Engineer: The target is a PilZ domain-containing protein from unclassified Armatimonadota.

Target sequence: MSQPYGTDKRRYLRYDILDYVVIDLDNSATSINAVIVDISLGGLQIRSRDQLPVGELCSVRVGCADLPPLALRGEIRHSTLMENSDLFSTGLKFMPEGHSDRMAIAEYVHDIFQRQCDGLLVRPEM

Starting binder: QEEEERELEKKIIKIFKKEFSPEEFRRFLAKFNNPPFREFLIELAEEFGDIEFLAEFIRRRLKKQ

Predicted structure:
């Protein structure tokens, strides 16, 4: 019957960042390292070296270096080979459980928003 | 600007006028008049759809714990 799966309405503001994410797929023993290219309240857009299985659930860890880490459950929404590249464009939906997870997402994304607003208004010398 | 977004903005302001003390409300309005912050709050309200959650988030960001 009708397949609404690929017709998601994108309403989220997206914040361009370059950072690392570690993904542990439920059906894999190996952690996956990928690069985040943008983040929103709903999830991540990443670049991965492998195609990730669409629909598979996972554990996601973001912000390994500079911010308190964001650790959440997630789901792979799409993963397609990029044109003229050996990287996959992979979309990951956050699956927050409860108030604490939702607040963690909100505060983490807001911290990135504040960094970008500060960078937009004030440039460091040098 | 979309009319749906403007109606949500009005709803948020109206609710927080009653939710916050007068001093908290003034501090909230100062931040809310910053368009990037306003857009973030609107998206937060749409994604989580919970006024109590939004109020808690704003209190946390205003108090800087």
């Amino acid at each position: 019957m009708s397949q609404p799966y690929g017709t998601d309405k994108r309403r989220y503001l997206r914040y361009d960042i370059l950072d690392y994410v570690v993904i542990d797929l439920d059906n894999s023993a190996t952690s996956i390292n990928a690069v985040i290219v943008d983040i929103s309240l709903g999830g991540l857009q990443i670049r991965s070296r492998d195609q990730l299985p669409v629909g598979e659930l996972c554990s996601v860890r973001v912000g390994c270096a500079d911010l308190p880490p964001l650790a959440l459950r997630g789901e792979i929404r799409h993963s397609t080979l990029m044109e003229n590249s050996d990287l996959f464009s992979t979309g990951l939906k956050f699956m927050p459980e409860g108030h604490s997870d939702r607040m963690a997402i909100a505060e983490y994304v807001h911290d990135i928003f504040q960094r970008q607003c500060d960078g937009l208004l004030v440039r460091p010398e040098m | 600007q979309e009319e749906e977004e403007r109606e949500l903005e009005k709803k948020i302001i109206k609710i927080f006028k009653k939710e916050f003390s007068p001093e908290e409300f003034r501090r909230f309005l100062a931040k809310f008049n910053n368009p990037p912050f306003r857009e973030f709050l609107i998206e937060l309200a749409e994604e989580f759809g919970d006024i109590e959650f939004l109020a808690e988030f704003i209190r946390r960001r205003l108090k800087k714990q």

Analyst: Every structure and effect on binding here is a computed prediction, not a measurement.

Engineer: How would changing the binder's glutamate 43 to arginine and phenylalanine 53 to alanine affect the interaction?

Analyst: It is predicted to weaken it greatly, leaving no reliable bound arrangement. In the starting binder, Glu43 rests against the target's Tyr12, Leu13 and Leu41 and hydrogen-bonds to the Leu13 backbone, while Phe53 covers the target's Arg102, Met103 and Ala106. Alanine removes most of that cover and arginine reverses a charge, so either could be responsible. The starting design remains the reference.

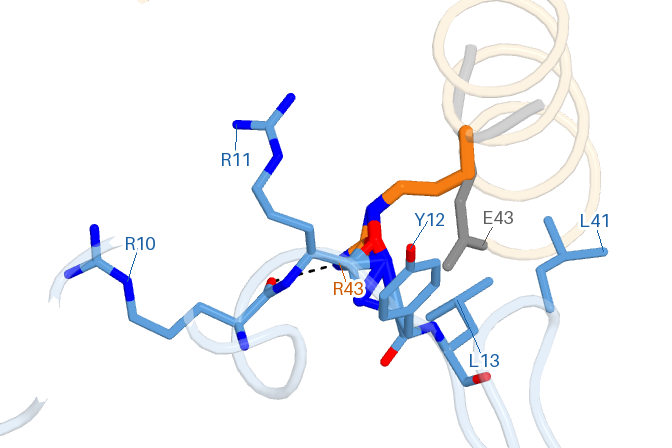
Glutamate 43 to arginine near the target's Tyr12, Leu13 and Leu41, with the old side chain gray, the new one orange and target residues blue. Only one of the repeated predictions is pictured each time, with dashes for its possible hydrogen bonds; the text follows the consensus of the predictions, so the two can differ.

Engineer: Is binding diminished in the variant with glutamate 52 to lysine, phenylalanine 53 to leucine and arginine 61 to glutamine?

Analyst: No, it is predicted to be enhanced, and this becomes the reference. Leu53 keeps the target's Arg102 and Met103 and trades Ala106 for His99, which Lys52 also grazes. Gln61 stays against the target's His110 but gives up the arginine's hydrogen bonds and its salt bridges to Glu107 and Asp111, so those appear dispensable. The binder's Phe48 also reaches the target's Ile105. Leucine may fit its patch better, though no substitution can take sole credit.

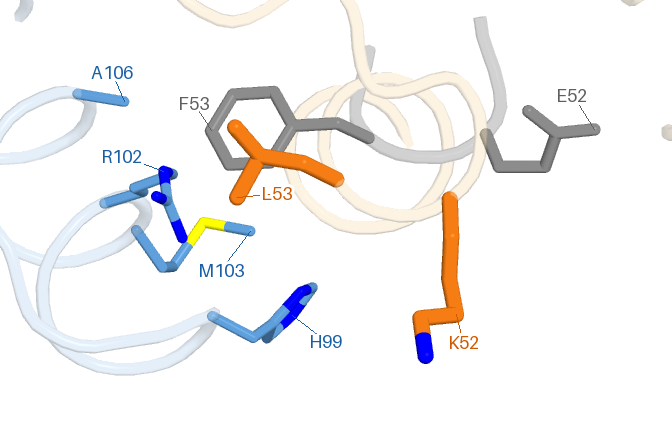
Phenylalanine 53 to leucine and glutamate 52 to lysine, with the target's His99, Arg102, Met103 and Ala106.

Engineer: If we swap in glutamate 56 to tyrosine and phenylalanine 57 to tryptophan, does the binder hold on any differently?

Analyst: Yes, it is predicted to lose some hold. Tyr56 lies on the target's Met103, as the glutamate does. Trp57 keeps the target's Met103, Ala106 and His110 but loses Glu107. The binder shifts, and its Phe48 leaves the target's Ile105. The larger rings may be too bulky for this helix face.

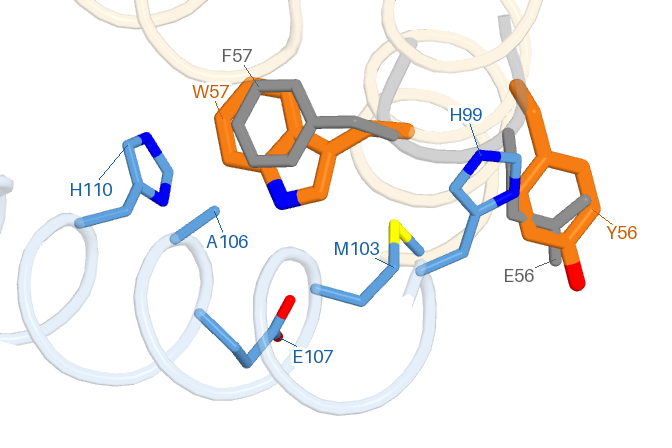
Phenylalanine 57 to tryptophan and glutamate 56 to tyrosine, with the target's Met103, Ala106, Glu107 and His110.

Engineer: Do proline 36 to arginine, isoleucine 42 to valine and glutamate 46 to asparagine make the binder stickier?

Analyst: No, it is predicted to be about equally sticky, so the reference stays. Arg36 leans on the target's Phe113 just as proline does, and positions 42 and 46 make no lasting contact before or after. The binder shifts, with gains and losses that may cancel: its Lys31 hydrogen-bonds to the target's Gln114, while its Leu53 leaves the target's Arg102.

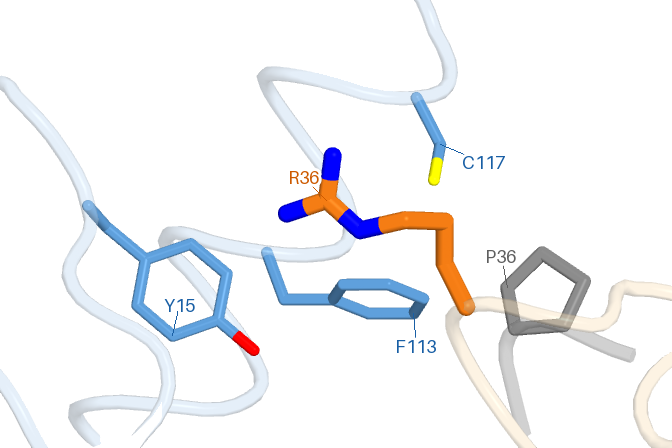
Proline 36 to arginine, with the target's Tyr15, Phe113 and Cys117.

Engineer: I'm worried that leucine 53 to arginine with lysine 64 to arginine might wreck binding. Should I be?

Analyst: Yes, binding is predicted to worsen sharply, with no trustworthy placement on the target. Arg64 retains the charge that Lys64 uses to pair with the target's Glu107. Arg53 is the likelier culprit, since it replaces a hydrophobic contact on the target's His99, Arg102 and Met103 with a positive charge beside Arg102, but the two aren't separated.

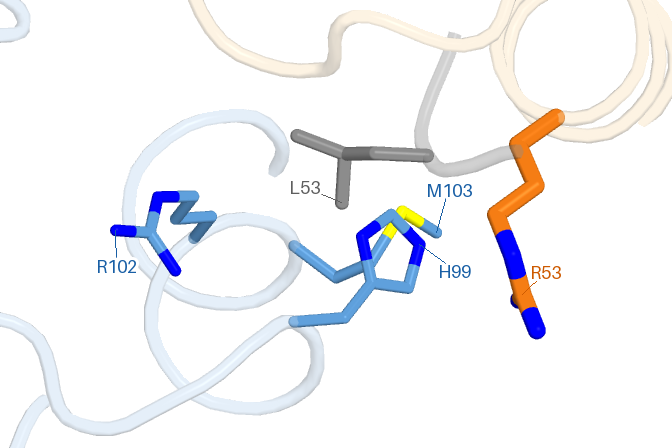
Leucine 53 to arginine, with the target's His99, Arg102 and Met103.

Engineer: True or false: phenylalanine 37 to tyrosine with phenylalanine 48 to lysine would boost affinity.

Analyst: False; predicted affinity falls steeply. Phe37 only brushes the target's His110, whereas Tyr37 hydrogen-bonds to it and also meets Phe113. But Phe48 lies against the target's Arg102 and Ile105, and Lys48 loses that packing and brings a like charge close to Arg102. The lost packing and repulsion probably outweigh anything the tyrosine adds.

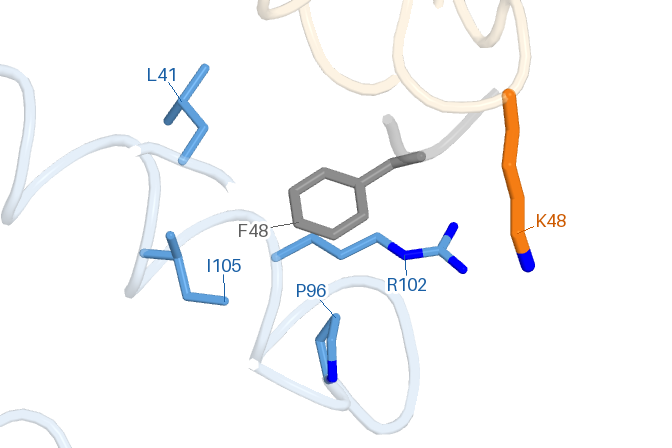
Phenylalanine 48 to lysine, with the target's Leu41, Pro96, Arg102 and Ile105.

Engineer: How would phenylalanine 40 to tyrosine, phenylalanine 48 to glutamine and phenylalanine 57 to histidine change the interaction?

Analyst: They are expected to weaken it severely, and no credible complex emerges. In the reference, Phe40 sits on the target's Leu41, Ala106, Val109 and His110, Phe48 on its Arg102 and Ile105, and Phe57 along its helix from Met103 to His110. Each replacement is more polar, and burying polar groups without partners is costly. That may explain the loss, without showing which position matters most.

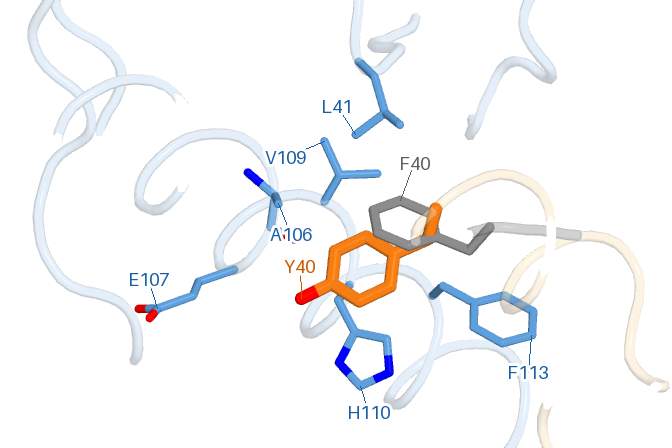
Phenylalanine 40 to tyrosine, with the target's Leu41, Ala106, Val109, His110 and Phe113.

Engineer: Is binding diminished with glutamate 43 to aspartate and phenylalanine 57 to tyrosine?

Analyst: Yes, the prediction has it diminished. Tyr57 keeps the phenylalanine's contacts and adds hydrogen bonds to the target's His110 and Ala106 backbone. The shorter Asp43 loses the target's Leu41 and moves its backbone hydrogen bond from Tyr12 to Leu13. The binder shifts, its Glu47 forming a salt bridge with the target's Arg102 and its Phe48 leaving Ile105. The new polar bonds may not repay the disturbed packing.

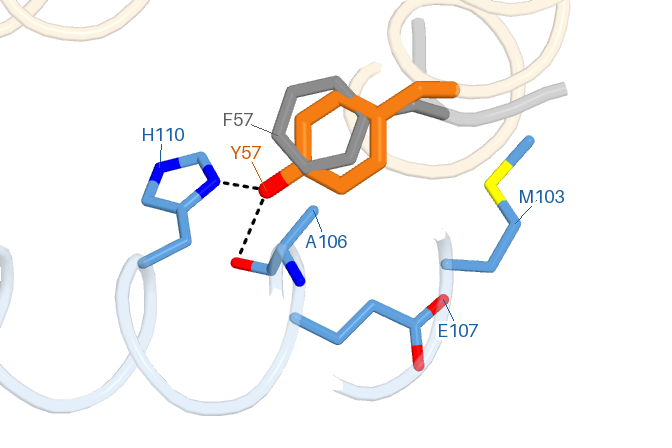
Phenylalanine 57 to tyrosine, with the target's Met103, Ala106, Glu107 and His110.

Engineer: If we swap in phenylalanine 37 to leucine and phenylalanine 40 to leucine, does the hold change?

Analyst: Yes, the binder is predicted to lose its hold badly, with no dependable bound position. Phe37 hardly meets the target's His110, while Phe40 spans its Leu41, Ala106, Val109 and His110, so I suspect position 40 more. Leucine is hydrophobic too, but may lack the broad, flat surface needed there.

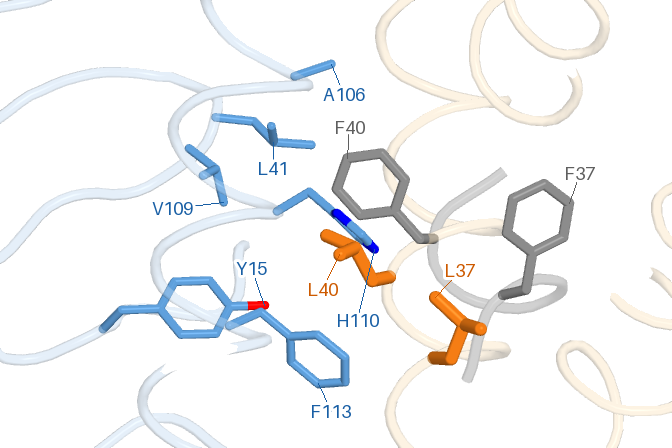
Phenylalanines 40 and 37 to leucine, with the target's Leu41, Ala106, Val109, His110 and Phe113.

Engineer: Do leucine 44 to tryptophan and glutamate 47 to glutamine make it stickier?

Analyst: No, it comes out far less sticky in the prediction, which finds no convincing complex. Leu44 fits against the target's Leu41 and Ala106, and Glu47 also touches that Leu41. A large, rigid tryptophan probably crowds the space, although losing the glutamate's charge could contribute.

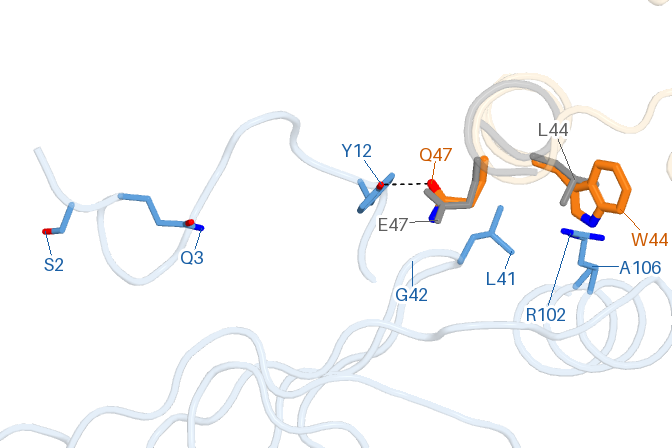
Leucine 44 to tryptophan and glutamate 47 to glutamine, with the target's Tyr12, Leu41, Gly42, Arg102 and Ala106.

Engineer: Should I worry that leucine 44 to methionine with isoleucine 58 to alanine might wreck binding?

Analyst: No, the pair is predicted to enhance it, and this variant becomes the reference. Met44 keeps the target's Leu41 and Ala106, while the binder's Phe48 gains Leu41 and its Pro36 regains the target's Cys117. A slim, flexible methionine may let its neighbors settle closer. Position 58 has no stable target contact either way, but alanine could help through the binder's own packing.

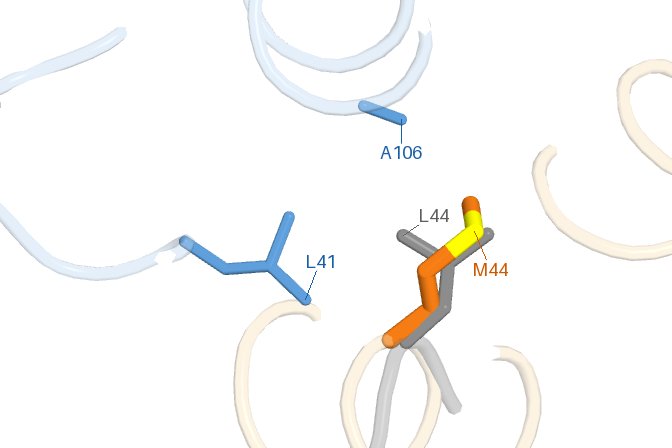
Leucine 44 to methionine, with the target's Leu41 and Ala106.

Engineer: True or false: glutamate 5 to arginine with glutamate 43 to asparagine would boost affinity.

Analyst: True, predicted affinity goes up, making this the reference. Arg5 loses the glutamate's faint touch on the target's Arg11. Asn43 only skims the target's Tyr12 and Leu41, where Glu43 rests on Tyr12. Elsewhere, the binder's Lys64 gains a salt bridge with the target's Asp111. That may help, but the contacts at the substituted positions don't explain the gain.

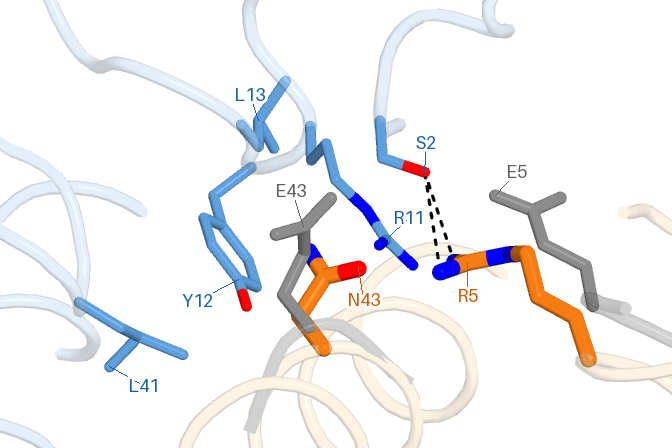
Glutamate 43 to asparagine and glutamate 5 to arginine, with the target's Arg11, Tyr12, Leu13 and Leu41.

Engineer: How would leucine 8 to methionine, alanine 30 to arginine and alanine 45 to tyrosine change the interaction?

Analyst: They likely wouldn't change it, going by the prediction. None of these positions engages the target steadily before or after, which is presumably why even much larger side chains are tolerated at 30 and 45. The reference stands.

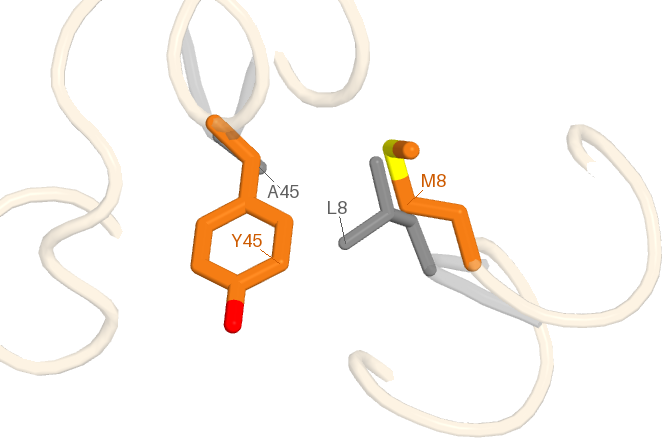
Leucine 8 to methionine and alanine 45 to tyrosine, with no target residue near enough to draw.

Engineer: Is binding diminished with glutamine 1 to glycine and phenylalanine 20 to leucine?

Analyst: Yes, predicted binding is diminished. Gln1 lies against the target's Tyr5, whereas Gly1 merely grazes its Arg11. Position 20, in a binder loop, has no persistent target contact with either residue, so any effect there would probably be indirect, perhaps through the fold.

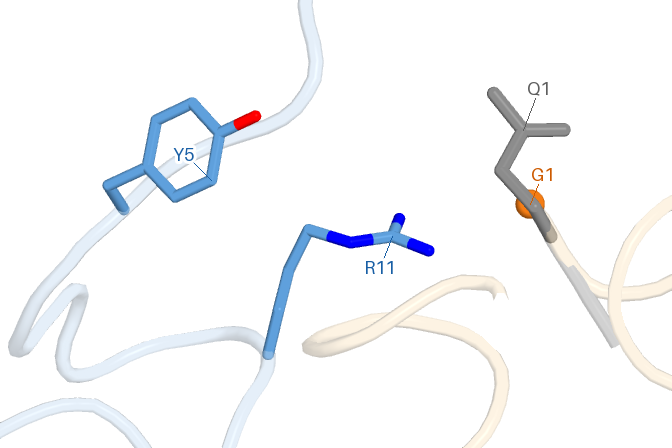
Glutamine 1 to glycine, with the target's Tyr5 and Arg11.

Engineer: If we swap in glutamine 1 to glycine, glutamate 7 to arginine and leucine 8 to methionine, does it hold on differently?

Analyst: Not really; the predicted hold is about the same, and the reference stays. Gly1 again loses the target's Tyr5, and positions 7 and 8 remain off the interface. The Tyr5 contact therefore seems expendable, which points to phenylalanine 20 to leucine as the likelier cause of the previous variant's decline.

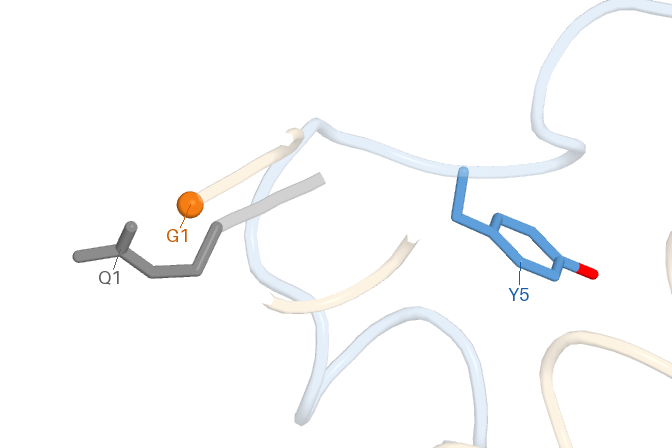
Glutamine 1 to glycine, with the target's Tyr5.

Engineer: Do phenylalanine 37 to methionine and leucine 53 to methionine make it stickier?

Analyst: No, it is modelled as less sticky. Met37 makes fuller contact than the phenylalanine, lying on the target's His110 and Phe113. Met53 keeps the target's Arg102 and Met103 but loses His99. Leucine's branched shape may suit that spot better, or Phe37 may support the binder's fold.

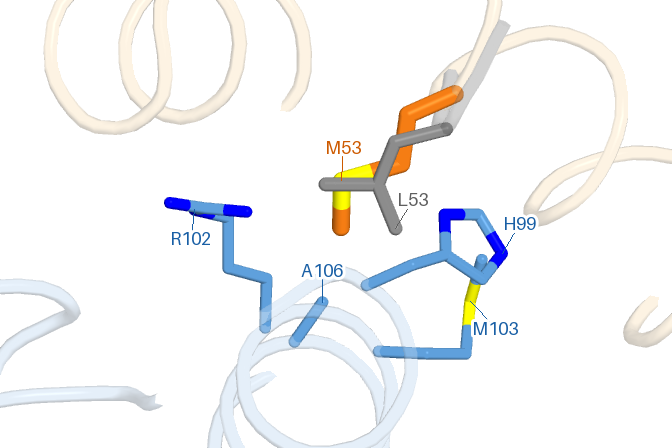
Leucine 53 to methionine, with the target's His99, Arg102, Met103 and Ala106.

Engineer: I'm worried that glutamate 7 to arginine with glutamate 46 to isoleucine might wreck binding. Should I be?

Analyst: No, predicted binding seems unaffected, and the reference is kept. Neither position makes steady contact with the target in either form, which probably explains why reversing one charge and removing another matters so little.

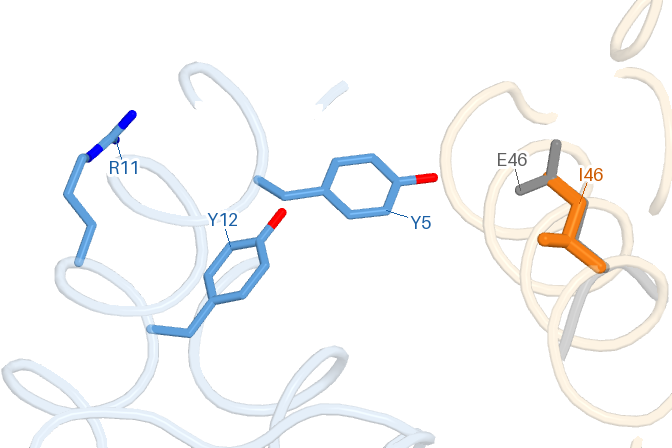
Glutamate 46 to isoleucine, with the target's Tyr5, Arg11 and Tyr12.

Engineer: Which design comes out best overall?

Analyst: The reference carrying Arg5, Asn43, Met44, Lys52, Leu53, Ala58 and Gln61. It is predicted to bind far better than the starting design, with a confidently modelled interface.

Its sequence: QEEERRELEKKIIKIFKKEFSPEEFRRFLAKFNNPPFREFLINMAEEFGDIKLLAEFARRQLKKQ

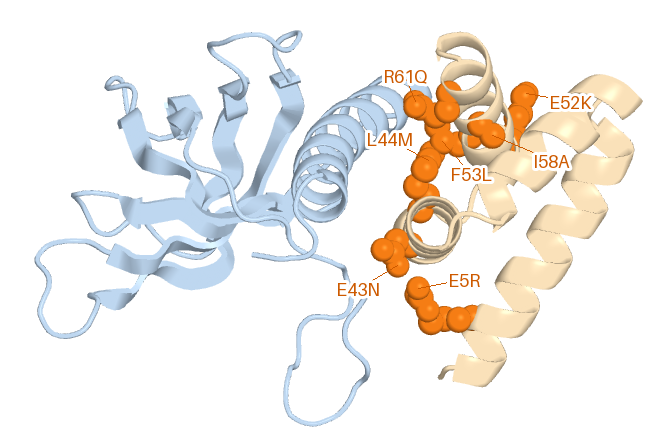
The whole final complex, with the target pale blue, the binder pale orange and side chains that differ from the start as orange spheres.

Engineer: So what does this target want from a binder?

Analyst: The predictions favor hydrophobic packing from the binder's third and fourth helices onto the target's Leu41 and its helix running from His99 to Phe113. They favor phenylalanine at binder position 40 over the target's Val109 and His110, at 48 against its Leu41, Arg102 and Ile105, and at 57 across its Met103 and Ala106. The best design also has a flexible methionine at 44 on the target's Leu41 and Ala106, and a branched leucine at 53 beside its His99 and Met103.

Around that core, it has a small, neutral asparagine at 43 and polar residues facing the target's helix: Arg60 pairs with the target's Glu107, Lys64 with its Asp111, and Gln61 hydrogen-bonds to its His110.

Because the substitutions come in groups, the cautions are inferences. The predictions argue against positive charge at binder positions 48 and 53 near the target's Arg102, tryptophan at 44 or 57, much smaller or more polar residues in the hydrophobic core, and replacing the binder's Phe20. Added hydrogen bonds don't appear to make up for lost packing.